The target was a bacterial 3-methylmercaptopropionyl-CoA ligase, possibly represented here by a single domain.

Target sequence: MIISGGVNIYPREIEDVLIQHPAVRDVAVFGIPDAEMGEQVKAVVEPMADAGPSDALAQALIEHARARLAHYKVPKSVDFMDELPRLPTGKLYKQALRAAYAGRTG

The starting design was an 85-residue minibinder: MSFKESVRELMKLMLDYDNLSEKEKEKYFDLFSLLEPEDVEYFREKMKKAKSPKEKEEIKKEHKQLLKESKEVYEKHMKQIKKLQ

Modelled complex:
Amino acid sequence: MIISGGVNIYPREIEDVLIQHPAVRDVAVFGIPDAEMGEQVKAVVEPMADAGPSDALAQALIEHARARLAHYKVPKSVDFMDELPRLPTGKLYKQALRAAYAGRTG
Amino acid sequence: MSFKESVRELMKLMLDYDNLSEKEKEKYFDLFSLLEPEDVEYFREKMKKAKSPKEKEEIKKEHKQLLKESKEVYEKHMKQIKKLQ
């Protein structure tokens, strides 16, 4: 659960929307620190091999989410990885991803 | 309760905490912090509810295994995770 501006946001809802985009092989959604809101919504995407990472794809994914979700649930930005970390159970290992953003100021 | 406080409480439940050096406390804090917040809570609750030393020992074994797996996954992806910064 992400808390942004006092509002509860559930990562699974956003993941289920983003995974439907044809350029997305896998996706992890989680909260990262935000100076104004406490947390902001972050998405890290494993793109399909033929799509590749790009600023254009990041913007397309934000627009895809904006068309399908209330605006406060839309990721402010999207980052890419070749392969997302998953525990042997198949569960996303989001603690590893959060660590990459722990020092962000906003 | 903050994540850091939850990790410290779990350390007190799992380890002979008062006999650890400060260096050992730092090492175990970093190790235990590898777990997802929900897994830290799961083990805290299981240890609090455990009725026997045998139950506690089995919970500690499960916890150690998950730490090992989490560390292995983190190390596998470490280069790409660092690029996100």

The site ran from target Asp79 to Arg104, through a short strand, a long loop and a helix. The binder's fourth helix lay along it, with Val73 against target Pro85, Arg86, Leu87 and Tyr93, and binder Leu84 against target Met81, Ala100 and Tyr101. Binder Glu36, Glu38 and Asp39 formed salt bridges with target Lys91 or Arg98.

All structures and changes in binding came from computer predictions, not laboratory measurements. Each candidate carried mutations in the binder and was compared with the parent, the best design up to that point.

## Candidate 1

The binder bearing Phe3His and Leu84Ser was predicted to hold the target less well than the parent. His3 gained a hydrogen bond to target Gln95, but the small, polar Ser84 gave up leucine's packing against target Met81, Ala100 and Tyr101. That loss plausibly outweighed the new bond.

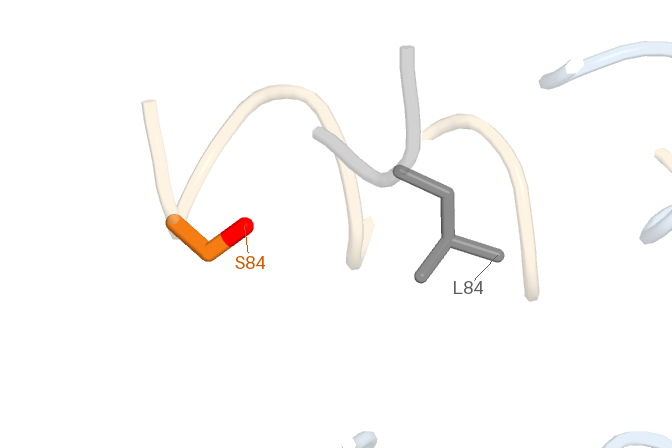
Leu84Ser, with the old binder laid onto the new pose, the old side chain gray and the new one orange; target residues, blue in other close-ups, are too distant to appear. These views use one predicted model apiece and draw its polar contacts as dashes; the description keeps to bonds found in a majority of the models.

## Candidate 2

Pro37Glu with Asp39Glu probably meant a large loss in predicted affinity. Glu37 lost proline's light contact with target Gln95 and Arg98. The longer Glu39 kept its negative charge but no longer formed a salt bridge with target Lys91. Removing a rigid proline may also have loosened the start of the third helix.

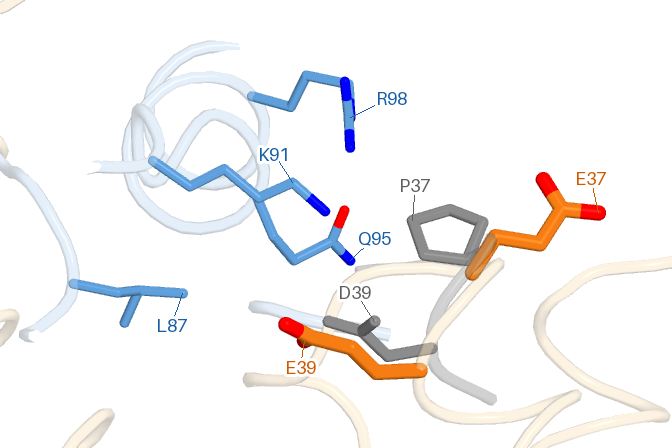
Pro37Glu and Asp39Glu with target Leu87, Lys91, Gln95 and Arg98.

## Candidate 3

In the Asp39Glu and Leu84Ile variant, the modelled interaction was greatly weakened. Glu39 again missed target Lys91's charge, while Ile84 retained all of leucine's partners. Asp39Glu had now appeared in two poor candidates, though isoleucine's branching near the backbone might also have suited the helix less well.

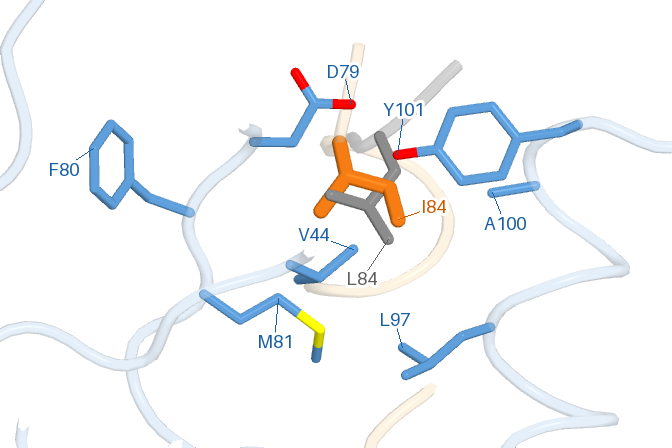
Leu84Ile near target Met81, Ala100 and Tyr101.

## Candidate 4

The result for Ser33Thr and Leu84Val was poorer predicted binding. Thr33 preserved the backbone hydrogen bond to target Gln95. The shorter Val84 still reached target Met81 and Tyr101 but not Ala100, and binder Gln80 lost part of its contact with target Asp82. Valine may have filled this patch less completely.

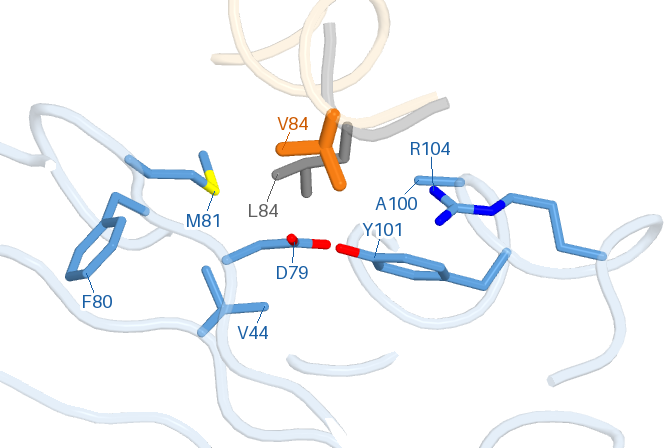
Leu84Val near target Met81, Ala100 and Tyr101.

## Candidate 5

With Pro37Ser and Gln80His, computed binding got much worse. Ser37 made no lasting target contact. Gln80 had hydrogen-bonded to both the side chain and backbone of target Asp82, whereas His80 only grazed that residue and target Met81. A stiff ring perhaps could not reproduce the reach of glutamine's amide, although the proline was lost too.

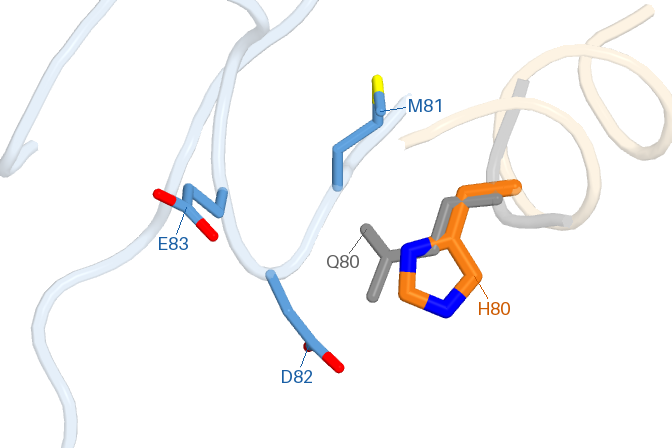
Gln80His with target Met81, Asp82 and Glu83.

## Candidate 6

The Leu34Phe and Leu35Thr variant was predicted to bind far worse. Phe34 kept the backbone hydrogen bond to target Tyr93, and Thr35, like leucine, only brushed target Gln95. The contacts did not explain the drop.

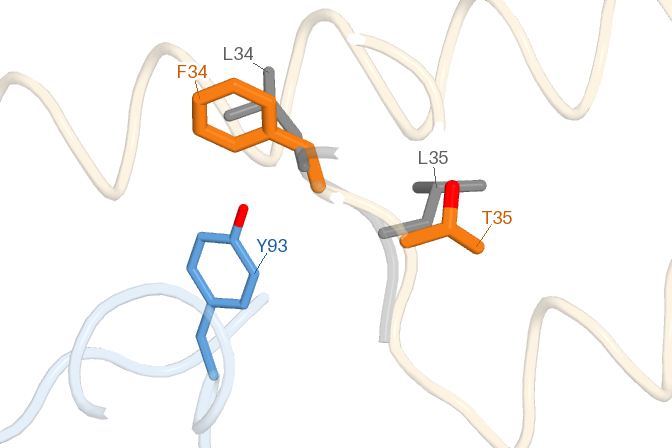
Leu34Phe and Leu35Thr with target Tyr93.

## Candidate 7

The binder bearing Glu36Asp and Glu41Asp was expected to hold the target about as well as the parent. Asp36 lost glutamate's packing and its hydrogen bond to the backbone of target Lys94. It kept the bonds to target Arg98 and the Gln95 backbone, however, and added a salt bridge with target Lys91. Position 41 stayed off the interface. Either acid seemed to suit this basic patch, but with no gain the parent was retained.

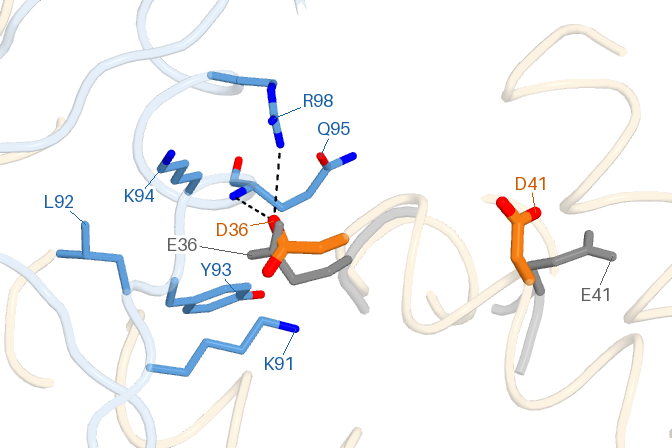
Glu36Asp and Glu41Asp with target Lys91, Lys94, Gln95 and Arg98.

## Candidate 8

Asp39Thr with Ile81Val pointed to a steep loss in predicted affinity. Neutral Thr39 lost the salt bridge to target Lys91. Val81, one carbon smaller than isoleucine, traded packing on target Ala96 for glancing contacts. Either loss could have contributed.

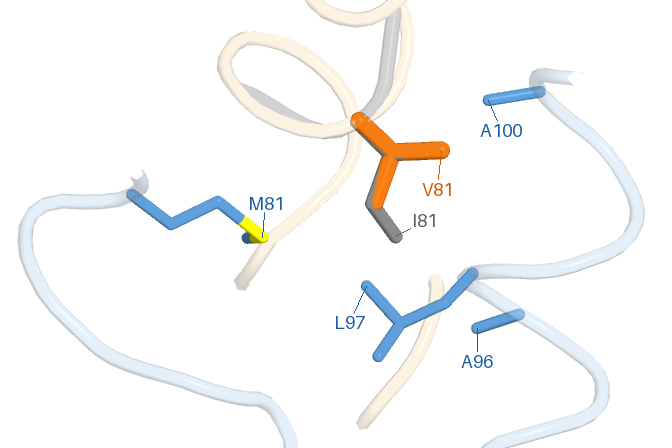
Ile81Val near target Met81, Ala96, Leu97 and Ala100.

## Candidate 9

In the Val73His and Tyr74Asp variant, the computed interaction was severely weakened. No reliable binding arrangement emerged, so the new contacts were unknown. Val73 had rested against target Pro85, Arg86, Leu87 and Tyr93, and Tyr74 against target Ala96. A polar ring and a charge were probably ill suited to this largely nonpolar surface.

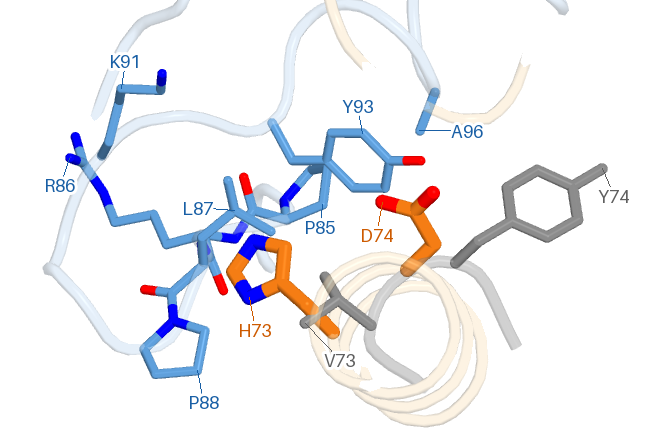
Val73His and Tyr74Asp, laid onto the earlier design's pose, near target Pro85, Leu87, Tyr93 and Ala96.

## Candidate 10

The result for Phe3Tyr and Ser70Tyr was improved predicted binding. Tyr3 settled against target Gln95, which phenylalanine had only skimmed. Ser70 had contacted target Tyr93 alone, while the larger Tyr70 also covered target Leu87. The added packing was a likely benefit, though neither mutation was tested alone. Binder Asp39 lost its salt bridge to target Lys91, suggesting that this bond was dispensable here.

Both tyrosines were carried forward in the new parent.

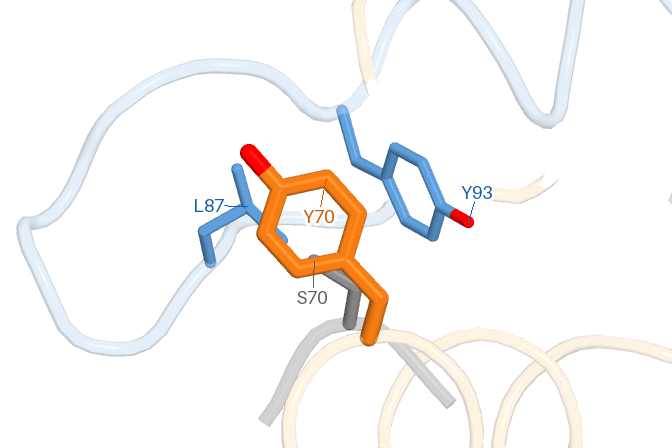
Ser70Tyr with target Leu87 and Tyr93.

## Candidate 11

With Val73Ala and Gln80Ser, modelled binding got worse. Ala73 kept contact with target Tyr93 but fell short of target Leu87, and Ser80 lost the hydrogen bonds to target Asp82. Binder Lys76 and His77 also lost their polar bonds to target Glu83. The smaller side chains appeared to leave the helix less firmly seated on the target loop.

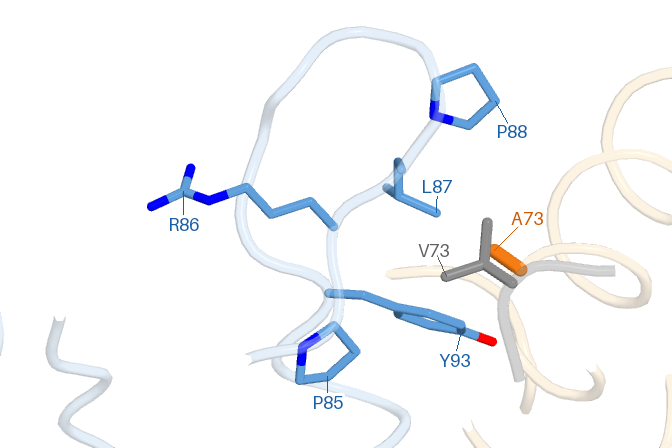
Val73Ala near target Pro85, Leu87 and Tyr93.

## Candidate 12

The Glu36Arg and Ile81Thr variant was predicted to bind much worse, and it could not be placed reliably on the target. Glu36 had bonded to target Arg98 and the backbone of target Lys94 and Gln95, so arginine would bring a positive charge into an already basic area. Thr81 also made the residue facing target Ala96 smaller and more polar.

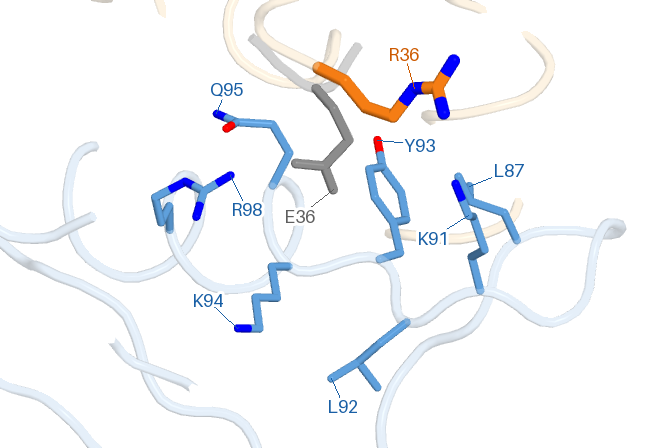
Glu36Arg near target Lys91, Lys94, Gln95 and Arg98.

## Candidate 13

The binder bearing Glu36Asn and Ile81His was expected to hold the target far less well than the parent. Again, no dependable arrangement was found. Asparagine resembles the tolerated aspartate but cannot form a salt bridge with target Arg98, which suggested that charge mattered at position 36. Yet both uncertain models with a changed Glu36 also lacked Ile81 and its nonpolar contact with target Ala96, so the effects could not be separated.

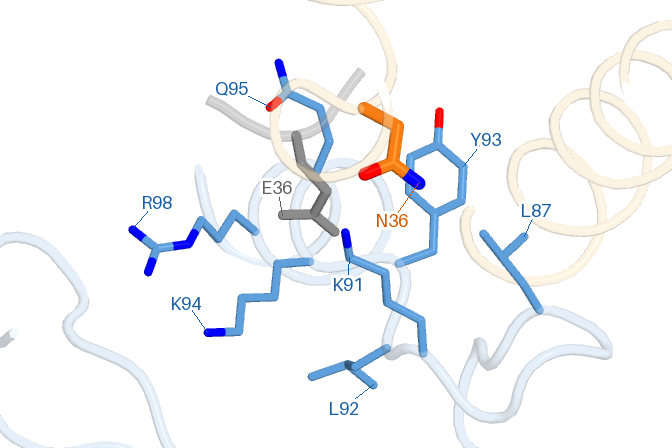
Glu36Asn near target Lys91, Lys94, Gln95 and Arg98.

## Candidate 14

Leu34Phe with Gln80Leu probably meant a loss in predicted affinity. Phe34 again preserved the backbone bond to target Tyr93. Leu80 lay against target Met81, Asp82 and Glu83, but its hydrocarbon side chain could not replace glutamine's hydrogen bonds. Binder Asp39 and Tyr70 gained bonds to target Lys91, apparently without making up the difference.

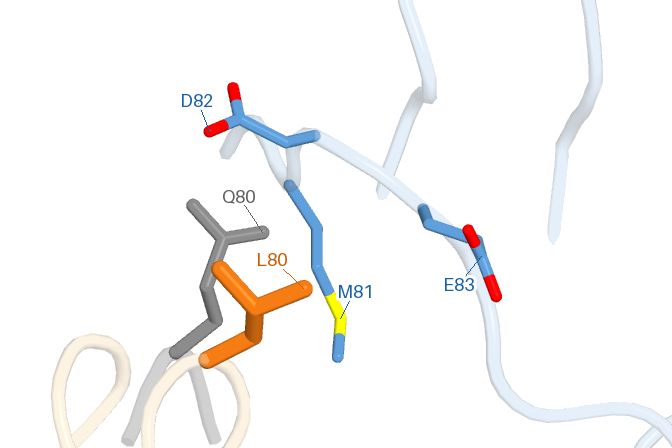
Gln80Leu with target Met81, Asp82 and Glu83.

## Candidate 15

In the Ser33Glu and Leu84Asn variant, the predicted interaction was sharply weakened. Glu33 made a backbone hydrogen bond to target Gln95, and Asn84 bonded to the backbone of target Phe80. However, leucine's packing on target Met81, Ala100 and Tyr101 disappeared, as did binder His77's contacts with target Glu83. As with serine at position 84, new polar bonds seemed poor compensation for lost nonpolar contact.

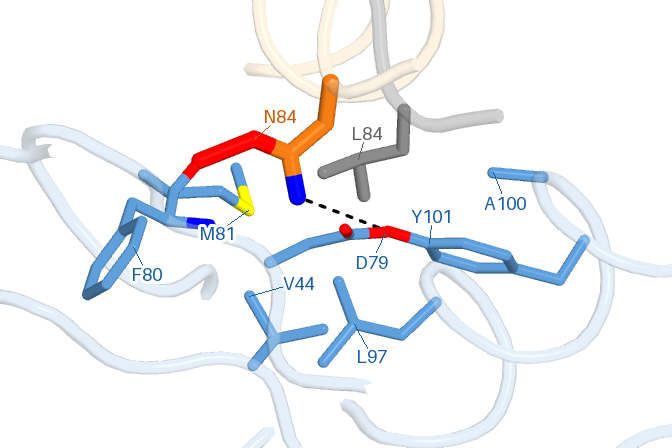
Leu84Asn near target Phe80, Met81, Ala100 and Tyr101.

## Candidate 16

The result for Pro37His and His77Phe was essentially unchanged computed binding. His37 stayed at the fringe, near target Gln95. Phe77 gave up histidine's contacts with target Glu83, including a hydrogen bond to its backbone, but kept target Pro85 and reached target Met81, Ala96, Leu97 and Ala100. Binder Tyr3, Gln80 and Leu84 each lost some packing, so gains and losses may have cancelled. The parent was retained.

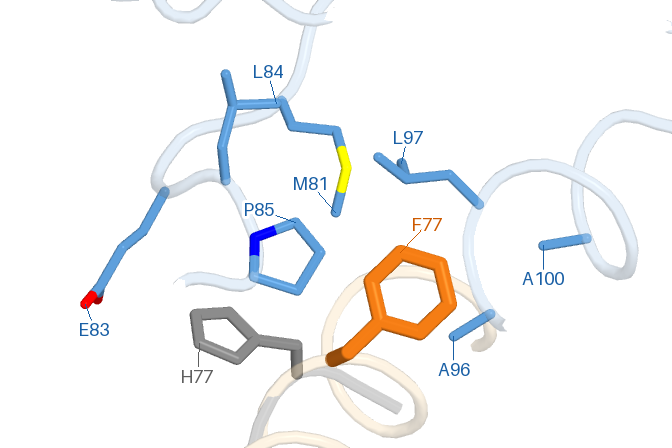
His77Phe among target Met81, Glu83, Pro85, Ala96, Leu97 and Ala100.

## Candidate 17

With Leu35Tyr and Gln85Met, predicted binding got better. Tyr35 remained only lightly in touch with target Gln95. At the binder's C-terminus, Gln85 had hovered near target Asp79, Tyr101 and Arg104, whereas Met85 packed against target Ala100. Binder Leu84 left that alanine but gained a backbone hydrogen bond to target Arg104, and binder Tyr74 regained contact with target Ala96. Methionine plausibly extended the nonpolar contact, though a contribution from Tyr35 could not be excluded. Both mutations were kept.

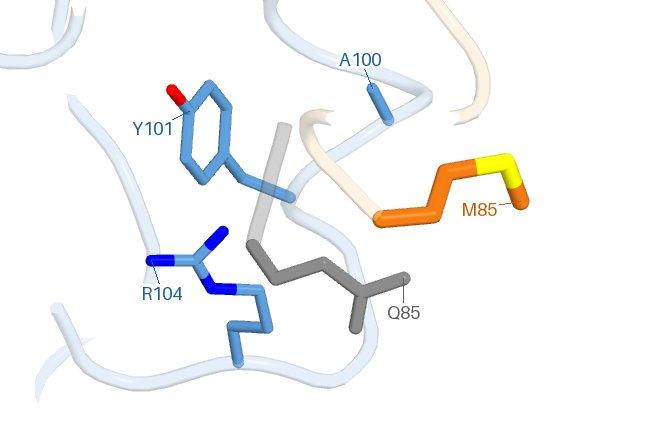
Gln85Met with target Ala100, Tyr101 and Arg104.

## Final design and target preferences

Candidate 17 was the best design overall, carrying Phe3Tyr, Leu35Tyr, Ser70Tyr and Gln85Met. Its interface was modelled with confidence, and it was predicted to bind better than the starting design.

Final sequence: MSYKESVRELMKLMLDYDNLSEKEKEKYFDLFSLYEPEDVEYFREKMKKAKSPKEKEEIKKEHKQLLKEYKEVYEKHMKQIKKLM

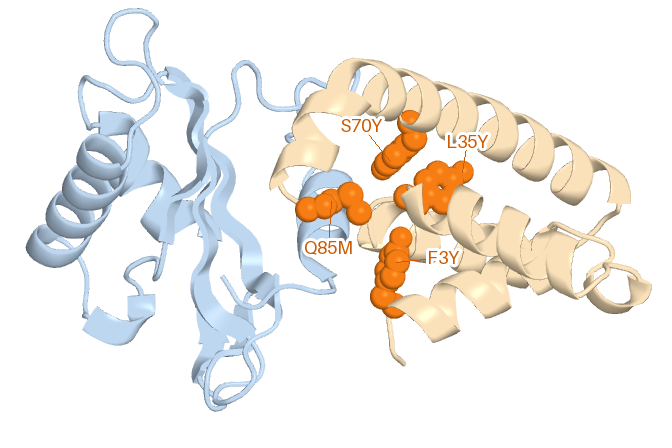
The final complex, with the target pale blue, the binder pale orange and the side chains that differ from the start as orange spheres.

Because mutations came in pairs, the preferences at each position remained inferences. The predictions favored nonpolar and aromatic packing along the binder's fourth helix and tip. Tyr70 and Val73 covered the area around target Leu87 and Tyr93, Tyr74 met target Ala96, and Leu84 and Met85 covered target Met81, Ala100 and Tyr101. Binder position 77 accepted histidine or phenylalanine, and Tyr3 added contact with target Gln95.

They also favored matched polar groups: an acid at binder position 36 facing target Arg98 and the nearby backbone, and glutamine at position 80 facing target Asp82. Salt bridges from binder Glu38 to target Lys91 and from binder Lys76 to target Glu83 persisted in the final design.

The predictions argued against a neutral or positive residue at binder position 36, small or polar replacements at 73 and 84, and a charge at 74. Every candidate that replaced binder Leu34, Asp39, Gln80, Ile81 or Leu84 was predicted to bind worse, even when the substitution was conservative, so the predictions favored leaving those residues in place.